Interviewer: Which surface of the target does the binder cover?

Designer: The target is a calcineurin-like phosphoesterase domain-containing protein, and our nanobody covers a strand, its flanking loops and neighboring hydrophobic side chains. Every structure and outcome here comes from prediction, with nothing measured experimentally.

Interviewer: The target sequence is: MNAPSHYIFTHKGVDKVVCAHAGIRDDFIGKENKRIKDFCRYGDVAGMDEKGKPIRKDWFLQHQGNLCIVWGHDPKPEPLIVNNTINIDQGLVFGGKLTAYRYPENTFEFVHAIKNYSGKVEDNPLNKKD

The starting nanobody, numbered sequentially, is: DVQLVESGGGSVQAGGSLRLSCAASGKTLNLTAMGWFRQAPGKEREGVAAGVRRLNLTYYADSVKGRFTVSLDNAENTVYLQMNSLKPEDTALYYCAAGLYVLLSGYREKQFGYWGQGTQVTVSS

Modelled complex:
């Protein structure tokens, strides 16, 4: 059994928030297939740049409507809000923070990392990992 | 590609109220936040209040909390600032500002890429 690619949360019978690990396109919400699972897991990746880093598209610029999309996978130093999407990945495993978002209050809570795994901060992704 | 036009400034006695409006035009589809900054003569510009579009999330400077209310029209092109219990210290040129993103700390000036020309608010004792 596989976990769902995304979760839709309702409030009083109306869809309000969608959680997707690396984001989701509007036309994928409420649907499930391999392409949607890959998108939600890895993000909108269009190959690699000259330095071997993923080329990420800004899927959130196409987002429309009143659903709030909560996502991560791409760490930011503090929560990033763009176009009714919220990145809550503050890099806990890299010594950052664990972020929780509360709906409908639109408040945030943080727990700072007890330890930084920074011995791995300069690790080449191709060396692996962890 | 985004223009901001403030209105509603003017003169009022201490304890009075004013309502500022700011209309955005142009390529407004991806604006995430709109808000207000102010600059008194001889002082640095400071954040006053800001709101995040489509979220009920607002930010206020400590000096205006409980007196000022920022609101965004759901049609998404206009931000308002209701200013109550005005004090002489609120005298300033008030700028509307808009940005494509918000980091949670809110209304830091560098997050706002679009600016109006400002509207004067004068509060007499």
């Amino acid at each position: 059994m596989n976990a769902p690619s995304h979760y839709i949360f309702t409030h009083k019978g109306v869809d309000k928030v969608v959680c997707a690990h690396a984001g989701i396109r509007d036309d994928f919400i409420g649907k499930e297939n391999k392409r949607i699972k890959d998108f939600c897991r890895y993000g909108d990746v269009a190959g690699m740049d000259e330095k071997g880093k993923p080329i990420r598209k800004d899927w959130f610029l196409q987002h429309q409507g009143n659903l709030c999309i909560v996502w991560g996978h791409d760490p930011k130093p503090e929560p990033l809000i763009v176009n009714n999407t919220i990145n809550i990945d503050q890099g806990l495993v890299f010594g950052g923070k664990l972020t929780a978002y509360r709906y409908p209050e639109n408040t945030f809570e943080f727990v700072h990392a007890i330890k930084n795994y920074s011995g791995k901060v300069e690790d080449n992704p191709l060396n692996k990992k962890d | 590609d985004v223009q901001l036009v403030e209105s509603g400034g003017g003169s009022v006695q201490a304890g009075g109220s004013l309502r500022l409006s700011c209309a955005a035009s142009g390529k407004t589809l991806n604006l995430t936040a709109m808000g207000w900054f102010r600059q008194a003569p001889g002082k640095e510009r400071e954040g006053v209040a800001a709101g995040v579009r489509r979220l009920n999330l607002t930010y206020y400077a400590d000096s205006v909390k409980g007196r000022f209310t920022v609101s965004l029209d759901n049609a998404e092109n206009t931000v308002y600032l209701q200013m109550n219990s005005l004090k002489p210290e609120d005298t300033a040129l008030y700028y509307c500002a808009a940005g494509l993103y918000v980091l949670l700390s809110g209304y830091r000036e560098k997050q706002f890429g679009y600016w109006g020309q400002g509207t004067q608010v004068t509060v007499s004792s």

How do they meet?

Designer: Binder V102 and L104 make backbone hydrogen bonds with target I81 and P79. Binder R108 forms a salt bridge with target E78, and binder T32 bonds to the backbone of target N83. Each mutant is compared with the baseline, the best design so far.

Interviewer: What happens with T to I at position 32 and L to F at position 103?

Designer: The mutant is inferior by the score and has no reliable pose. Isoleucine lacks the hydroxyl for bonding to target N83, and phenylalanine may crowd target E78 and L80, where leucine sat. Either could be responsible.

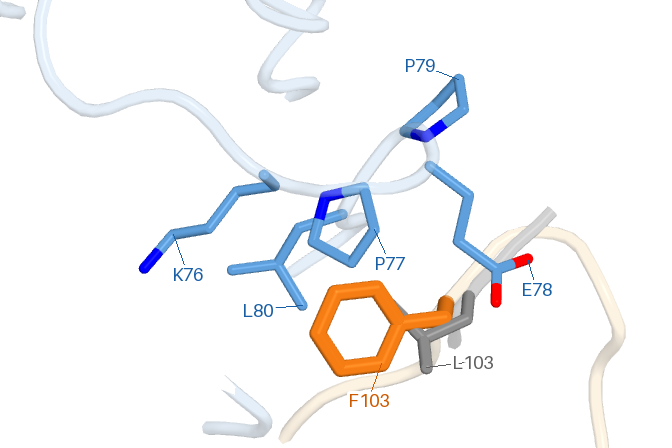
L to F at position 103 near target E78 and L80, with the old side chain gray, the new one orange and target residues blue. In every panel, a dashed line is a polar contact in that particular model; only those that persist from model to model count as bonds in the text.

Interviewer: And L to I at position 57 with Y to F at position 101?

Designer: The score is essentially unchanged, so the baseline stays. Position 57 still rests against target N106, and position 101 against target L80. The tyrosine hydroxyl seems dispensable in this pose.

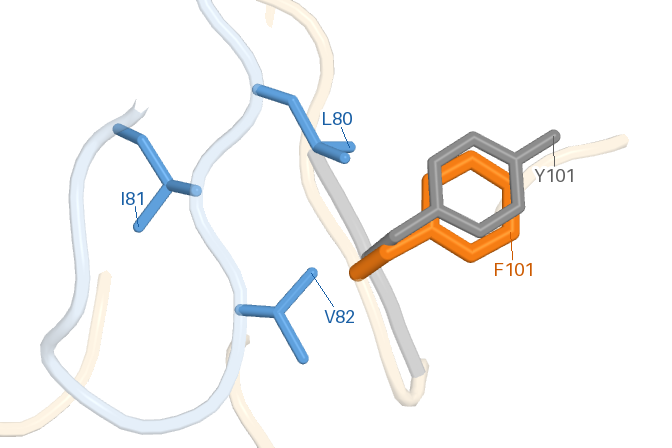
Y to F at binder position 101, beside target L80, I81 and V82.

Interviewer: What about N to H at position 30 and L to S at position 103?

Designer: Binding is predicted to weaken greatly, and the placement becomes uncertain. Binder N30 only grazed target L61 and N83, while L103 lay against target E78 and L80. Serine offers little packing surface, but histidine could share the blame.

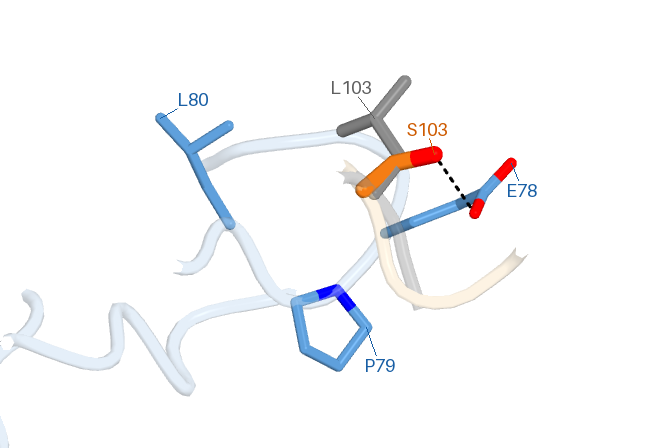
L to S at position 103, with target E78, P79 and L80.

Interviewer: How about V to F at position 52 and F to M at position 112?

Designer: The modelled interface improves, and this becomes the baseline. Valine hardly reached target I81, whereas the larger ring settles against it. Position 112 has no lasting contact either way, so the ring is the likelier cause, though it isn't tested alone. Elsewhere, binder L29 meets target Q64, and binder Y101 trades target L80 for a hydrogen bond to D58. Binder R54 loses its bond to target N83, and L104 its contact with target F110.

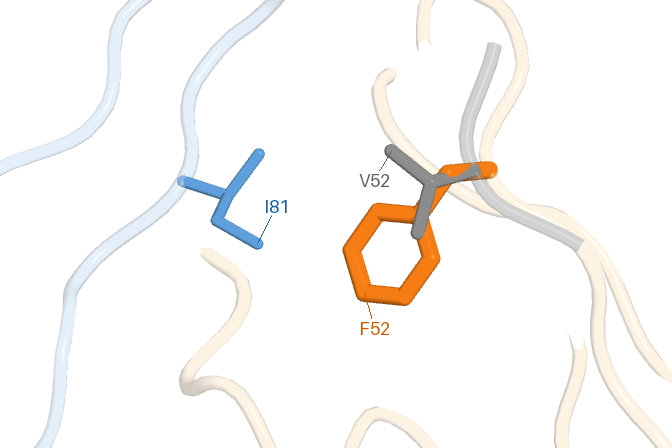
V to F at position 52, beside target I81.

Interviewer: And L to T at position 103 with L to I at position 104?

Designer: The calculation has no real preference, so neither is kept. Threonine gives up target L80 but hydrogen-bonds to E78. Isoleucine keeps the backbone bond and the packing on target P79 and F108, adding I81 and F110. Binder S105 loses its backbone bond to target E78, so gains and losses may cancel.

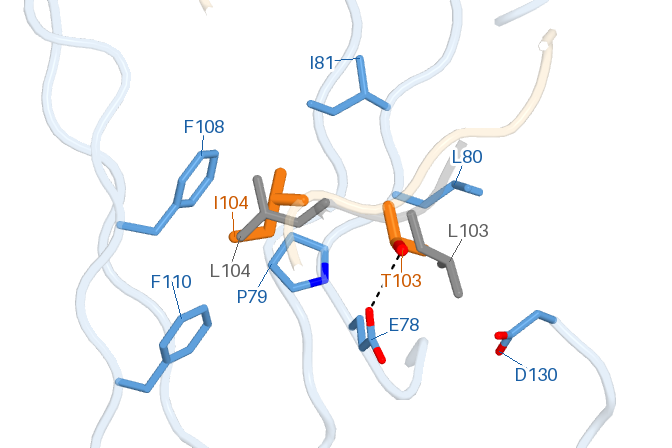
L to T at position 103 and L to I at position 104, near target E78, P79, F108 and F110.

Interviewer: What comes of T to L at position 32 and R to I at position 108?

Designer: That pair is strongly disfavored by the calculation, with no dependable pose. Leucine cannot make threonine's hydrogen bond to target N83, and isoleucine cannot form the salt bridge to target E78. Both losses may matter.

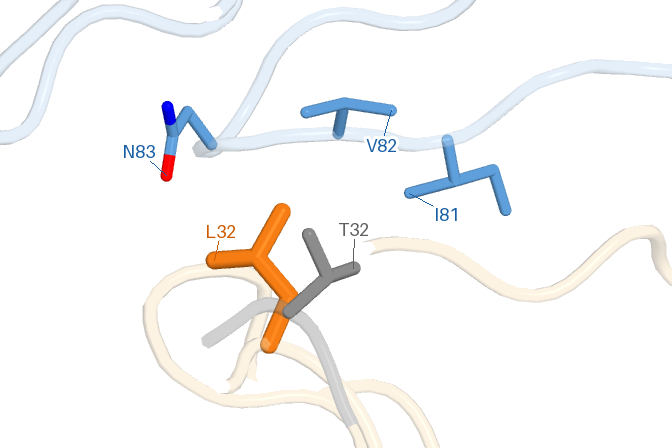
T to L at position 32, with target I81, V82 and N83.

Interviewer: Take N to R at position 30 and S to Y at position 105.

Designer: This mutant is predicted to bind more weakly. In the current baseline, binder N30 hydrogen-bonds to target Q64, N83 and the backbone of L61. Arginine only brushes that site, and binder L29 loses target Q64. Tyrosine keeps the backbone bond to target E78 and reaches F110, so I suspect the arginine.

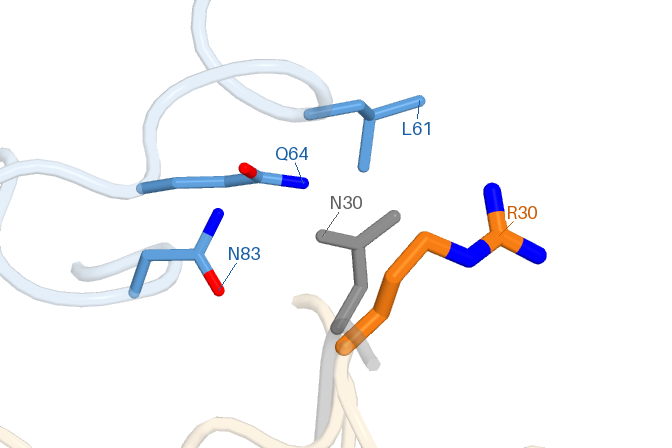
N to R at position 30, near target L61, Q64 and N83.

Interviewer: And L to M at position 55 with L to T at position 100?

Designer: They are predicted to strengthen binding, and both join the baseline. Methionine keeps leucine's contacts with target I81 and I86 and exchanges N84 for N106, perhaps fitting better through its flexibility. Position 100 only skims target I81 and V82, and now L61 too. These small shifts don't reveal which mutation helps.

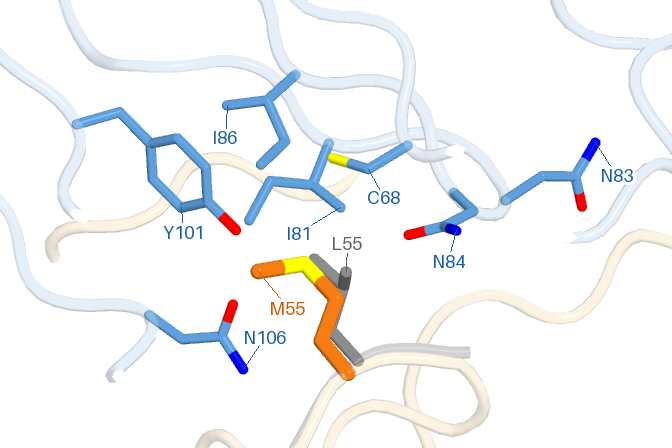
L to M at position 55, among target I81, N84, I86 and N106.

Interviewer: What about N to H at position 30 and L to I at position 57?

Designer: The modelled interface deteriorates. Histidine keeps the bond to target L61 but loses the one to N83. Isoleucine sits more closely on target N106, while binder N56 loses its backbone bond there. The same isoleucine appeared in a neutral mutant earlier, which tentatively implicates histidine.

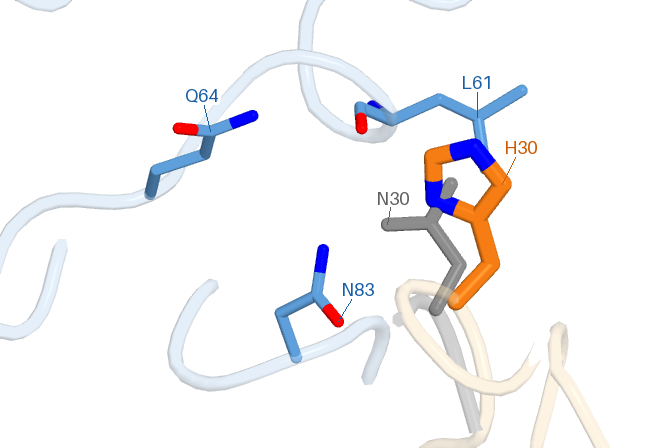
N to H at position 30, with target L61, Q64 and N83.

Interviewer: How do L to M at position 57 and V to H at position 102 fare?

Designer: They are far inferior by the score. Locally, little explains it: methionine gains closer contact with target N106, and histidine retains the backbone bond to target I81. However, binder N30 and R54 lose their bonds to the backbones of target L61 and Q64, suggesting that the binder shifts.

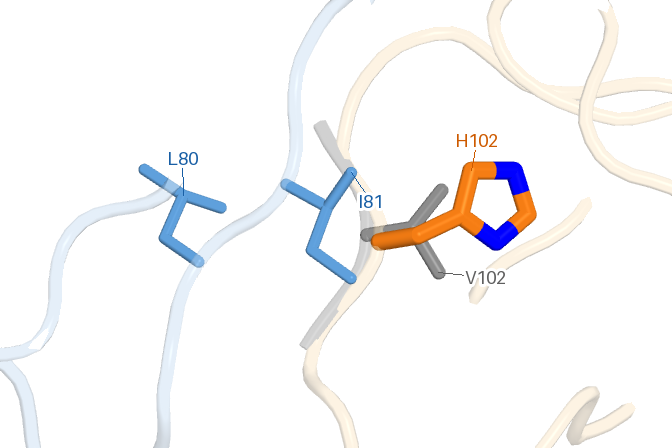
V to H at position 102, beside target L80 and I81.

Interviewer: And T to V at position 32 with R to H at position 108?

Designer: Predicted binding is much weaker, and no convincing pose emerges. Valine has threonine's shape without the hydroxyl for target N83. Histidine is shorter than arginine and mostly uncharged, a poor partner for target E78. The effects can't be separated.

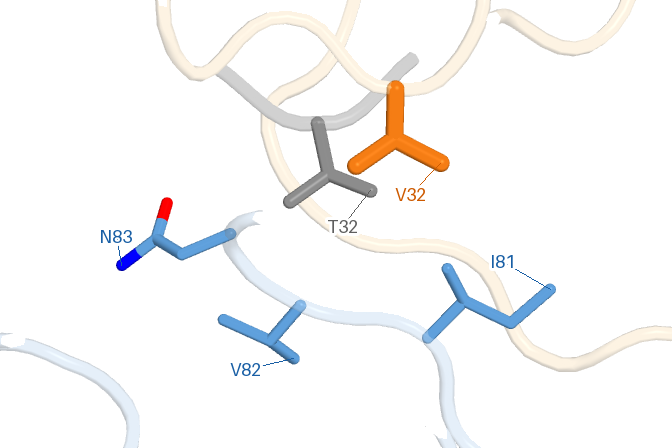
T to V at position 32, near target I81, V82 and N83.

Interviewer: What about T to D at position 32 and L to V at position 103?

Designer: The calculation heavily disfavors them and cannot place the binder confidently. Aspartate would put a charge against hydrophobic target I81 and V82. Valine has neither leucine's reach toward target L80 nor threonine's ability to bond to E78.

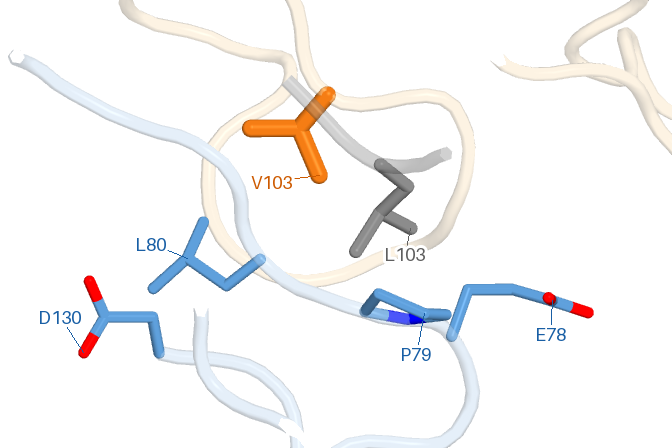
L to V at position 103, with target E78, P79 and L80.

Interviewer: Consider R to P at position 54 and V to I at position 102.

Designer: The modelled interface deteriorates sharply, leaving no trustworthy pose. Binder R54 was bonding to the backbone of target H63, Q64 and G65, which proline cannot do. Isoleucine could in principle keep the bond to target I81, although its extra bulk may also hurt.

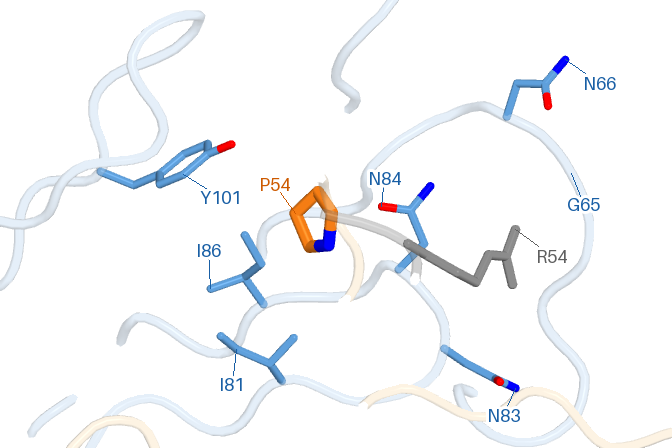
R to P at position 54, near target G65, N83 and N84.

Interviewer: And T to S at position 32 with M to F at position 55?

Designer: The mutant is predicted to bind far more weakly. Serine preserves the bond to target N83 but loses V82. Phenylalanine keeps target I81 and I86 and swaps N106 for C68. Binder N30 and R54 lose bonds to the target backbone, so either mutation may be displacing the loops.

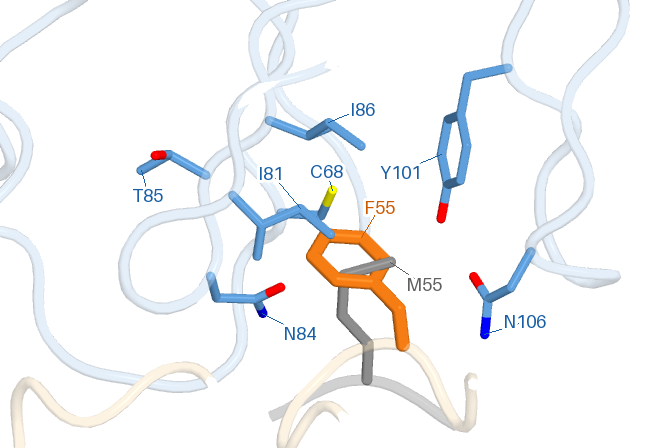
M to F at position 55, among target C68, I81, I86 and N106.

Interviewer: What happens with L to G at position 57 and L to V at position 104?

Designer: The result is much inferior by the score, with the pose unresolved. Binder L57 made only glancing contact with target I81 and N106, but glycine may loosen its loop. Valine may be too short to cover target P79 and F108 as leucine and isoleucine do.

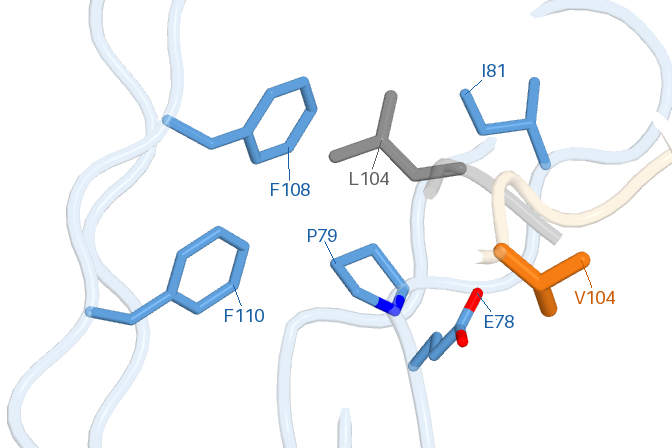
L to V at position 104, overlaid on the earlier design's pose near target P79, F108 and F110.

Interviewer: Which design comes out best overall?

Designer: The one combining V to F at position 52, L to M at position 55, L to T at position 100 and F to M at position 112. It is far superior to the start by the score, though its interface is predicted with only moderate confidence.

Its sequence is: DVQLVESGGGSVQAGGSLRLSCAASGKTLNLTAMGWFRQAPGKEREGVAAGFRRMNLTYYADSVKGRFTVSLDNAENTVYLQMNSLKPEDTALYYCAAGTYVLLSGYREKQMGYWGQGTQVTVSS

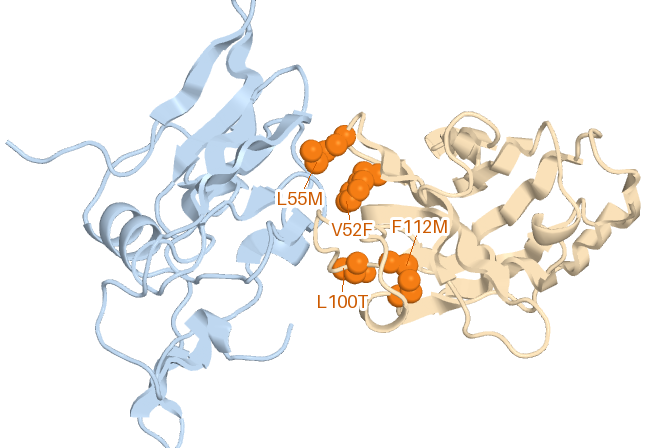
The final complex, with the target pale blue, the binder pale orange and side chains that differ from the start as orange spheres.

Interviewer: So what does this target want from a binder?

Designer: The mutations come in pairs, so single-position advice is inference. The predictions favor backbone pairing from binder V102 and L104 to target I81 and P79, with hydrophobic cover from F52 and M55 around target I81. Position 104 suits leucine or isoleucine, and 103 suits leucine, or threonine alongside that isoleucine.

Around this core, they favor polar anchors: binder N30 for target L61 and N83, T32 for N83, R54 for the H63 to G65 backbone, and R108 for E78. Binder Y101 adds a bond to target D58 and packs against F60 and L61. Avoid replacing those anchors, enlarging V102 or shortening L104, since every mutant that does so is disfavored by the calculation.